A phenylalanine on a strand, flanked by helices rich in lysine and arginine, marks the site studied here on a ferrous iron transporter FeoA-like domain-containing protein from Thermotogota.

Target sequence: MSLSRLPVGFEGTIVEINAPHELRERLFGMGFIKGQRVKAIRRAPLRDPVVYSIKGSEISLREELSSRIVVESRFLSLDLAAPGEYIVVSLIGGRRFLEKMSFIGISKGNKISVTSSFSRGKYVKVNSTDVFIPFRQAMRIIVEEL

Starting minibinder: HPGETEEERIRREAGEATEPLVNQVWMALDARAERGEDDPEDPETIRLMAMTKTLQQIVHALSNA

Predicted structure:
């Protein structure tokens, strides 16, 4: 998973850096090295850098750089989830979004099964019921791999 | 789609036809929430939630037929 796709509030471990030599050396100097833990802290205002915590420092990266860093994490947004079993750990939205998700059985702590992912959303099974969740909503559902 | 039966193809294509409808209804609900127009007793909120339920029942039927 690209570091640019690590959900805000969650940690991952760096597994690879796909960058040219000069850029790779810059990233190394900031602490972005294989095996290092990294946490997405918050989104900066417009023009969309994300602030990451790494080696006790906060470093802002734009997507051009963060997309070159590969991370491994047990936490991901549902739009990135491969077919398999997951637990909902966070929902990103206001009260009405939470109620809409709860209406179809998606709330924090619930188990869901991803069955297909090659359309403009996700087909998931929740409490033996199949539902379709468009990518825009799936991006707001943070799950843990089981 | 290799190995897919004709029945499986028909179900898949029907499911693909419902996807934009689900998205449109959910986008409408999101837009109303953003404007603060999402009172659960509002007739439009009730209608959009009922449409969501109906569309997901169709999704379920196509996934299990």
């Amino acid at each position: 998973m690209s570091l640019s796709r690590l959900p805000v509030g969650f940690e991952g471990t760096i597994v690879e850096i796909n960058a040219p030599h000069e850029l790779r050396e810059r990233l190394f100097g900031m602490g972005f090295i294989k095996g290092q833990r990294v946490k997405a802290i918050r989104r900066a205002p417009l023009r969309d850098p994300v602030v990451y915590s790494i080696k006790g420092s906060e470093i802002s990266l734009r997507e051009e750089l963060s997309s070159r860093i590969v991370v491994e994490s047990r936490f991901l947004s549902l739009d990135l989830a491969a077919p398999g079993e997951y637990i909902v750990v966070s929902l990103i939205g206001g009260r009405r979004f939470l109620e809409k998700m709860s209406f179809i059985g998606i709330s924090k702590g619930n188990k869901i099964s991803v069955t297909s992912s090659f359309s403009r959303g996700k087909y998931v099974k929740v409490n033996s019921t199949d539902v379709f969740i468009p990518f825009r909503q799936a991006m707001r559902i943070i799950v843990e791999e089981l | 789609h290799p190995g897919e039966t004709e029945e499986e193809r028909i179900r898949r294509e029907a499911g693909e036809a419902t996807e934009p409808l689900v998205n449109q209804v959910w986008m409408a609900l999101d837009a109303r929430a953003e404007r603060g127009e999402d009172d659960p007793e509002d007739p439009e909120t009730i209608r959009l939630m009922a449409m969501t339920k109906t569309l997901q029942q169709i999704v379920h039927a196509l996934s299990n037929a």

All structures and binding changes here are computed, not measured. Each mutant is ranked against the baseline, the best design so far, and its mutations are kept only if it ranks higher. Residues numbered up to 65 are the binder's; every higher number is the target's.

## Mutant 1

Q: What is the binding consequence of His60 to Lys with Ser63 to His?

A: Reduced binding is predicted. Both positions lie in helix 2, but neither the start nor this mutant can be placed reliably on the target, so contacts cannot explain the decline.

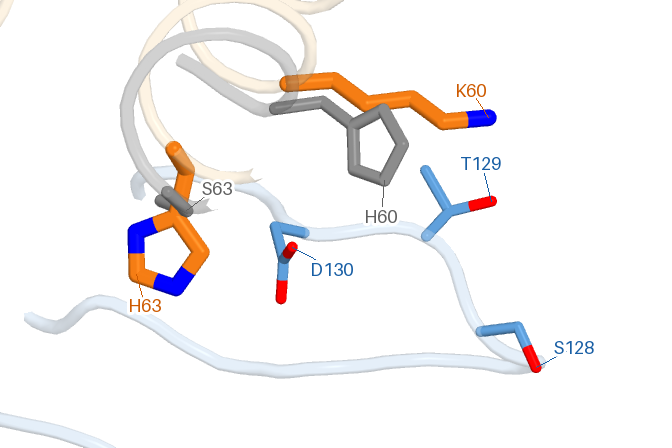
His60 to Lys and Ser63 to His near target Thr129 and Asp130, with old side chains gray, new ones orange and target residues blue. Here and below, any dashes link polar atoms that lie close in one sampled model; the text follows the consensus of the predictions, so the two can differ.

## Mutant 2

Q: Do Val22 to Ile and Asn23 to Glu weaken or strengthen binding?

A: They greatly strengthen predicted binding, and this becomes the baseline. The binder now adopts a definite position. In helix 1, Ile22 rests against target Phe132 and Pro134, while Glu23 meets Pro134 and forms a salt bridge with Arg120. Added hydrophobic bulk and complementary charge may both help.

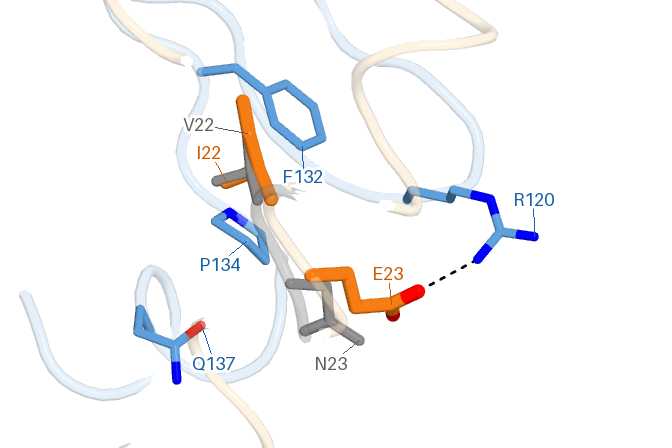
Val22 to Ile and Asn23 to Glu beside target Arg120, Phe132 and Pro134.

## Mutant 3

Q: Does Trp26 to Ser with Asp39 to Gln enhance affinity over the baseline?

A: No, predicted affinity is greatly diminished. Trp26, in helix 1, lies against target Lys100, Met101, Ile104, Pro134 and Gln137; serine offers only a hydrogen bond to Gln137. Loop position 39 merely grazes Arg96 either way, so the missing ring is the likelier cause.

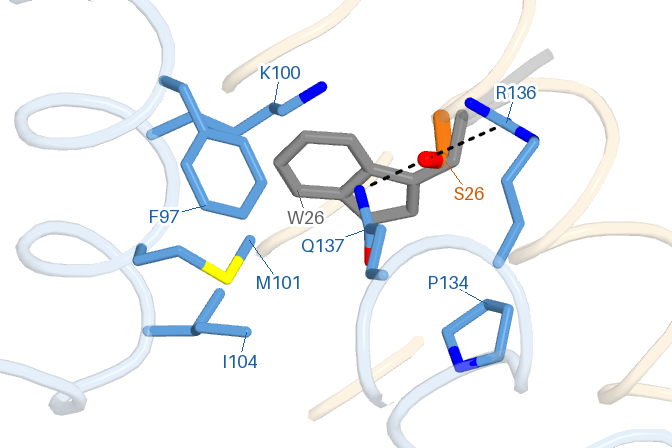
Trp26 to Ser among target Lys100, Met101, Pro134 and Gln137.

## Mutant 4

Q: Do Thr52 to Leu and Ser63 to Leu reduce the binder's hold?

A: No, the modelled hold becomes firmer, and both helix 2 mutations join the baseline. Leu52 packs against target Ile104, which threonine hardly reaches. Leu63 keeps serine's contact with Asp130 and adds Tyr123. Covering more hydrophobic surface plausibly outweighs the loss of the Trp26–Ile104 contact and Asp30–Arg136 salt bridge.

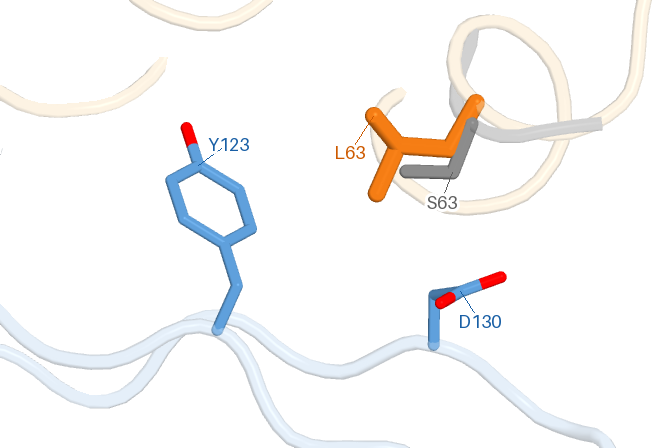
Ser63 to Leu beside target Tyr123 and Asp130.

## Mutant 5

Q: Would Leu29 to Tyr with Leu63 to Val make binding worse or better?

A: Far worse, by prediction. Position 29, in helix 1, touches target Lys100 either way, while the shorter Val63 loses Tyr123. The Asp38–Lys100 salt bridge and Glu19's hydrogen bond to the Arg120 backbone also disappear. Either mutation could be responsible.

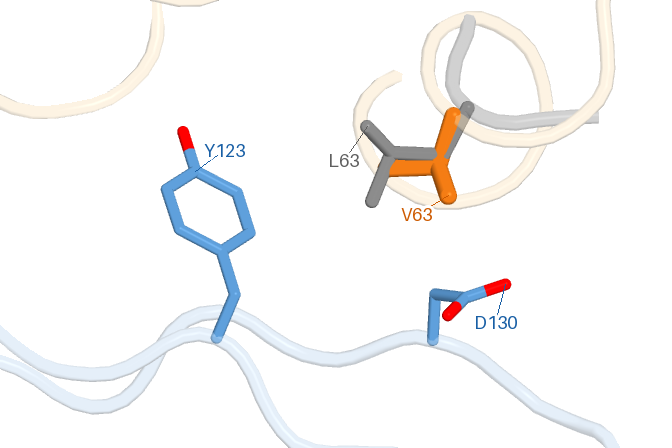
Leu63 to Val beside target Tyr123 and Asp130.

## Mutant 6

Q: What do Leu29 to Pro and Asn64 to Asp mean for binding?

A: Greatly reduced predicted binding, with no dependable placement. In the baseline, Leu29 touches target Lys100 and Asn64 hydrogen-bonds to Asp130. Proline may disrupt helix 1, and an aspartate at the end of helix 2 may repel Asp130.

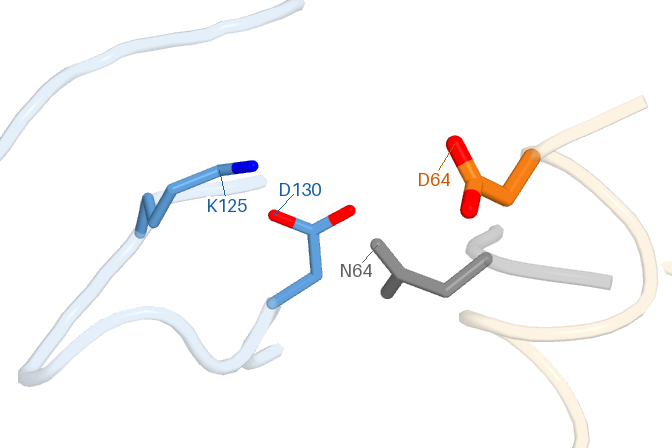
Asn64 to Asp near target Lys125 and Asp130.

## Mutant 7

Q: Do Trp26 to Leu and Leu63 to Arg weaken or strengthen binding?

A: They sharply weaken computed binding. Leu26 retains target Pro134 and Gln137 but loses Phe97, Lys100 and Met101. Arg63 gains a salt bridge with Asp130 and hydrogen bonds to Thr115 and Ser116, while His60 loses a hydrogen bond to Asp130. The new polar contacts apparently cannot offset the losses.

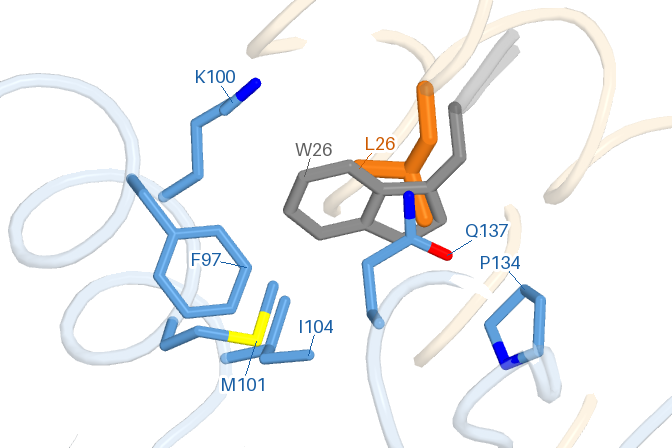
Trp26 to Leu among target Phe97, Met101 and Pro134.

## Mutant 8

Q: Does Trp26 to Gln with Gln56 to Leu enhance affinity?

A: No, expected affinity is much diminished, and the pose becomes uncertain. Glutamine replaces a broad aromatic surface with a flexible polar one. In helix 2, Gln56 touches target Val131 and hydrogen-bonds to the Phe132 backbone, a bond leucine's side chain cannot make. Both losses may matter.

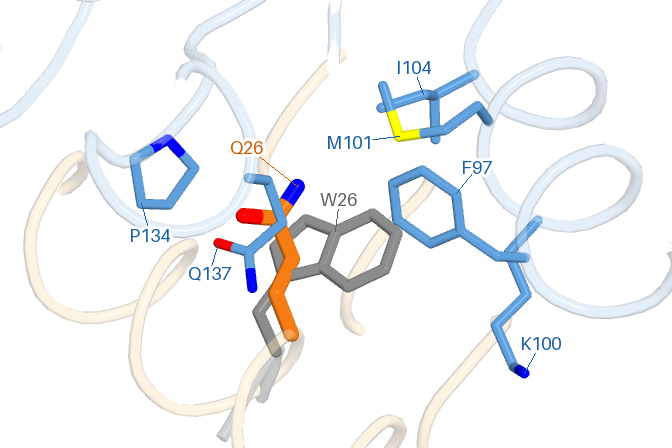
Trp26 to Gln, overlaid on the earlier design's pose, near target Phe97, Met101 and Pro134.

## Mutant 9

Q: Do Gly15 to Glu and His60 to Met loosen the binder's hold?

A: Yes, the predicted hold is greatly reduced. Position 15, in helix 1, only brushes target Tyr123 either way. His60 hydrogen-bonds to Asp130's backbone and side chain, whereas methionine keeps only the packing against Thr129. Asn64 also loses Asp130, suggesting that this polar attachment comes undone.

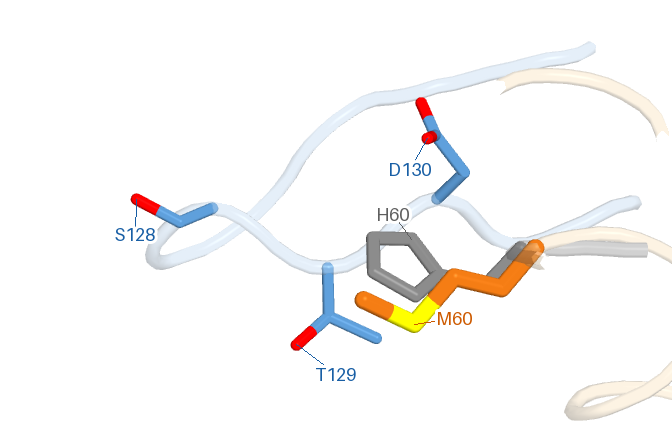
His60 to Met beside target Thr129 and Asp130.

## Mutant 10

Q: Would Glu19 to Val with Gln56 to Leu make binding worse or better?

A: Far worse in the model, which finds no trustworthy pose. Glu19, in helix 1, hydrogen-bonds to target Tyr123 and the Arg120 backbone, and Gln56 to the Phe132 backbone. Leu56 also accompanies the uncertain pose of mutant 8, making it a suspect, though it is never tested alone.

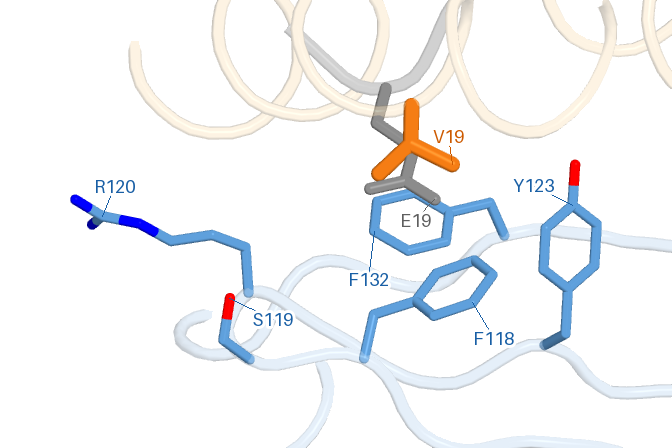
Glu19 to Val near target Arg120, Tyr123 and Phe132.

## Mutant 11

Q: What is the binding consequence of Asp30 to Glu with Leu52 to Phe?

A: Greatly reduced binding is predicted. In helix 1, Glu30 keeps target Gln137 and Arg140 and adds a salt bridge with Arg136. Phe52 touches Phe103 as well as Ile104. Although the Asp38–Lys100 bridge is lost, the contacts do not readily explain so large a drop.

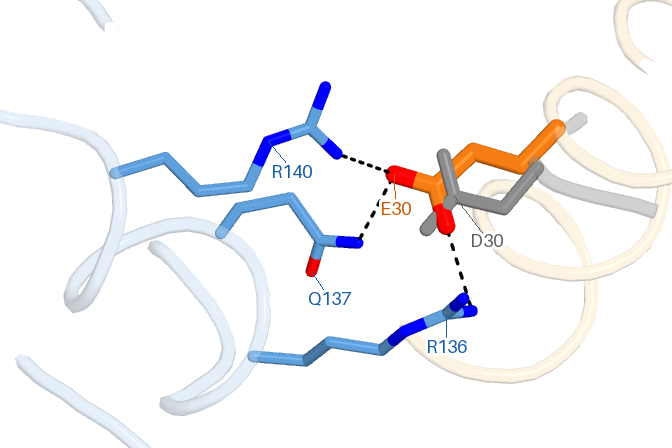
Asp30 to Glu beside target Arg136, Gln137 and Arg140.

## Mutant 12

Q: Do Trp26 to Gln and Asn64 to His weaken or strengthen binding?

A: They greatly weaken modelled binding. His64 preserves the hydrogen bond to target Asp130. Gln26 hydrogen-bonds to Lys100 but loses Phe97 and Met101, and the binder's loop sheds contacts with Arg96 and Lys100. Position 26 seems the likelier cause.

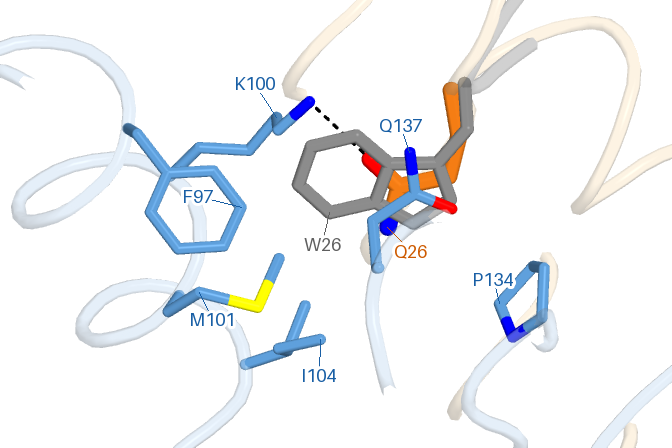
Trp26 to Gln among target Phe97, Lys100 and Met101.

## Mutant 13

Q: Does Trp26 to Met with Pro40 to Glu enhance affinity?

A: No, computed affinity is greatly diminished. Methionine keeps most of tryptophan's partners but misses target Phe97. In the loop, Glu40 trades proline's packing against Arg96 for a salt bridge with Arg95, close to the negative Glu99. Both the missing ring and charge repulsion could contribute.

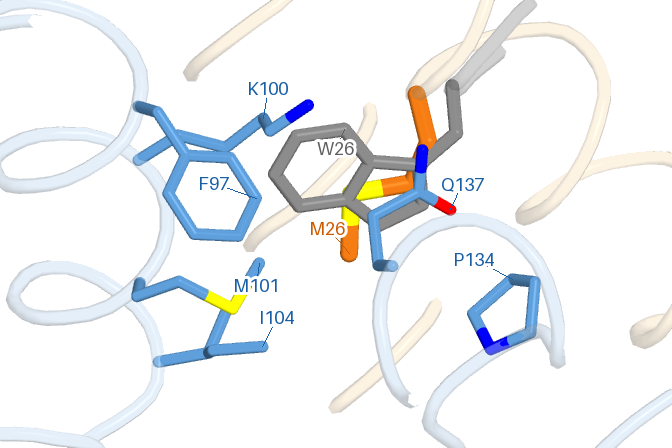
Trp26 to Met among target Phe97, Lys100 and Met101.

## Mutant 14

Q: Do Glu19 to Ala and Pro20 to Ile reduce the binder's hold?

A: No, the predicted hold becomes firmer, giving a new baseline. Ala19 gives up glutamate's hydrogen bonds but keeps target Phe132 and gains Phe118. Ile20 retains proline's contact with Arg120 and also reaches Phe118, as does Glu16. Covering this ring may help, as may removing a proline from helix 1.

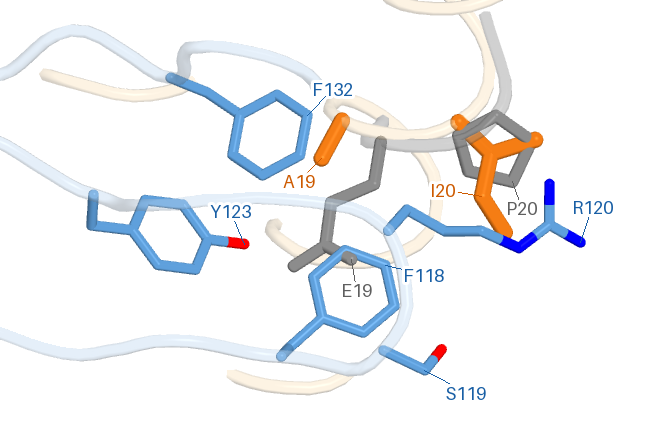
Glu19 to Ala and Pro20 to Ile beside target Phe118, Arg120 and Phe132.

## Mutant 15

Q: Would Gly15 to Tyr with Leu63 to Ala make binding worse or better?

A: Neither: predicted binding is about the same, so the baseline stands. Ala63 loses target Tyr123, but Tyr15 leans on that ring while keeping glycine's backbone hydrogen bond to it. Val59 also gains Asp130 and Val131, so gains and losses may cancel.

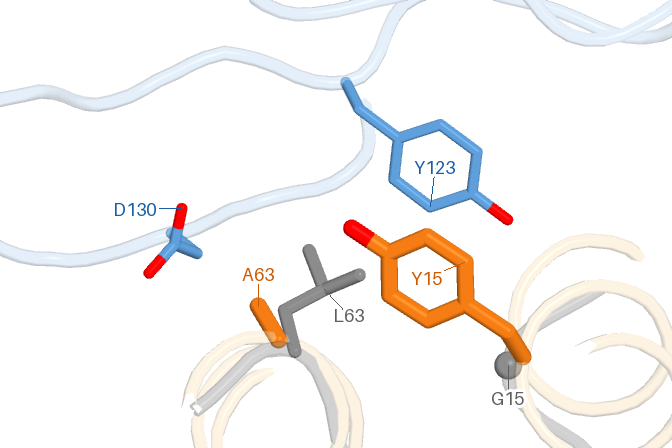
Leu63 to Ala and Gly15 to Tyr around target Tyr123 and Asp130.

## Mutant 16

Q: What do Ile20 to Tyr and Asp38 to Ala mean for binding?

A: Reduced binding is expected. Tyr20 keeps target Arg120 but loses Phe118. In the loop, uncharged Ala38 forfeits the salt bridges with Arg96 and Lys100. Either loss could explain the decline.

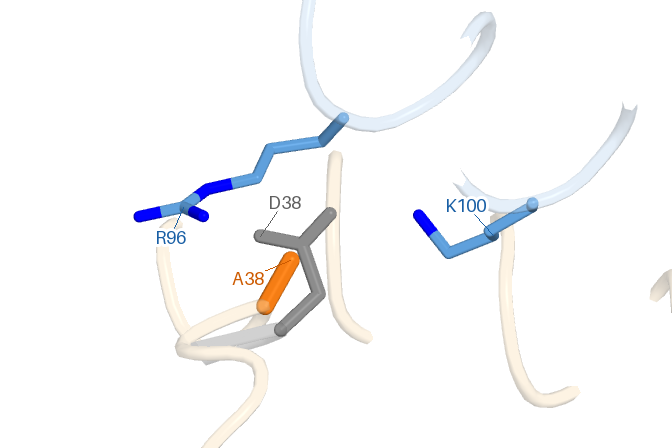
Asp38 to Ala near target Arg96 and Lys100.

## Mutant 17

Q: Do Gly15 to Ile and Trp26 to Phe weaken or strengthen binding?

A: Neither; predicted binding is roughly steady. Phe26 keeps target Met101, Pro134 and Gln137 but loses Phe97 and Lys100, while Ile15 packs against Tyr123 in place of a backbone hydrogen bond. Methionine retains more partners in a mutant that fares far worse, so a rigid aromatic ring may be what matters, although Ile15 could be compensating.

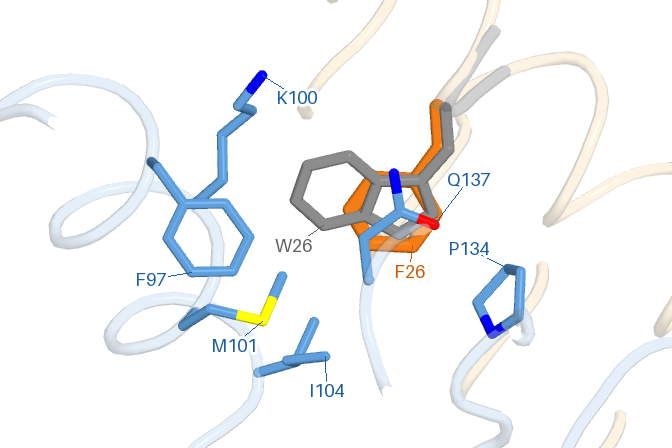
Trp26 to Phe among target Met101, Pro134 and Gln137.

## Mutant 18

Q: Does Thr54 to Ile with His60 to Asn enhance affinity?

A: No, predicted affinity is comparable. Position 54, in helix 2, makes no lasting target contact either way. Asn60 keeps Thr129 and the hydrogen bond to Asp130's backbone, while losing the one to its side chain. Methionine loses both, suggesting that the backbone bond matters more.

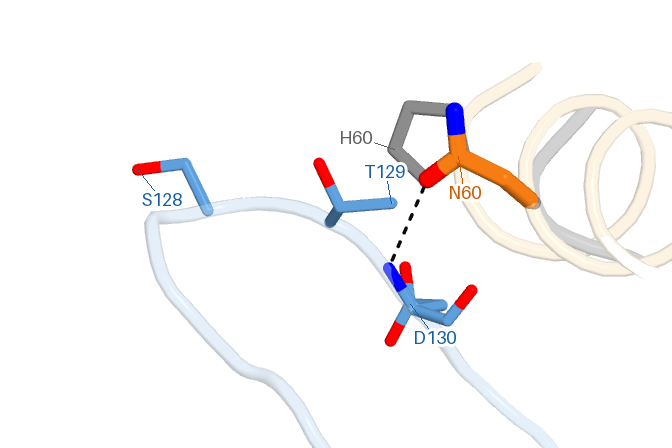
His60 to Asn beside target Thr129 and Asp130.

## What the target wants

The best design is mutant 14, predicted to bind far better than the start. It carries Glu19 to Ala, Pro20 to Ile, Val22 to Ile, Asn23 to Glu, Thr52 to Leu and Ser63 to Leu.

Final sequence: HPGETEEERIRREAGEATAILIEQVWMALDARAERGEDDPEDPETIRLMAMLKTLQQIVHALLNA

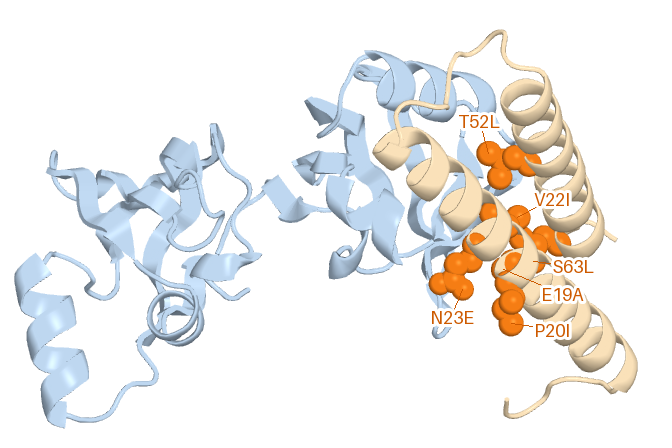
The final complex, with the target pale blue, the binder pale orange and side chains that differ from the start as orange spheres.

Because the mutations come in pairs, individual preferences are inferences. On helix 1, the predictions favor Ala19, Ile20 and Ile22 over the hydrophobic patch of target Phe118, Phe132 and Pro134, and an aromatic residue at 26 against Met101 and Pro134. Acidic residues at 23, 30, 34 and 38 meet the surrounding Arg120, Arg136, Arg96 and Lys100.

On helix 2, they favor leucines at 52 and 63 against target Ile104 and Tyr123, and hydrogen-bonding side chains at 56, 60 and 64 along the strand from Asp130 to Phe132. They argue against non-aromatic residues at 26, hydrophobic replacements at 56 or 60, proline within helix 1, and new negative charges beside target Glu99 or Asp130.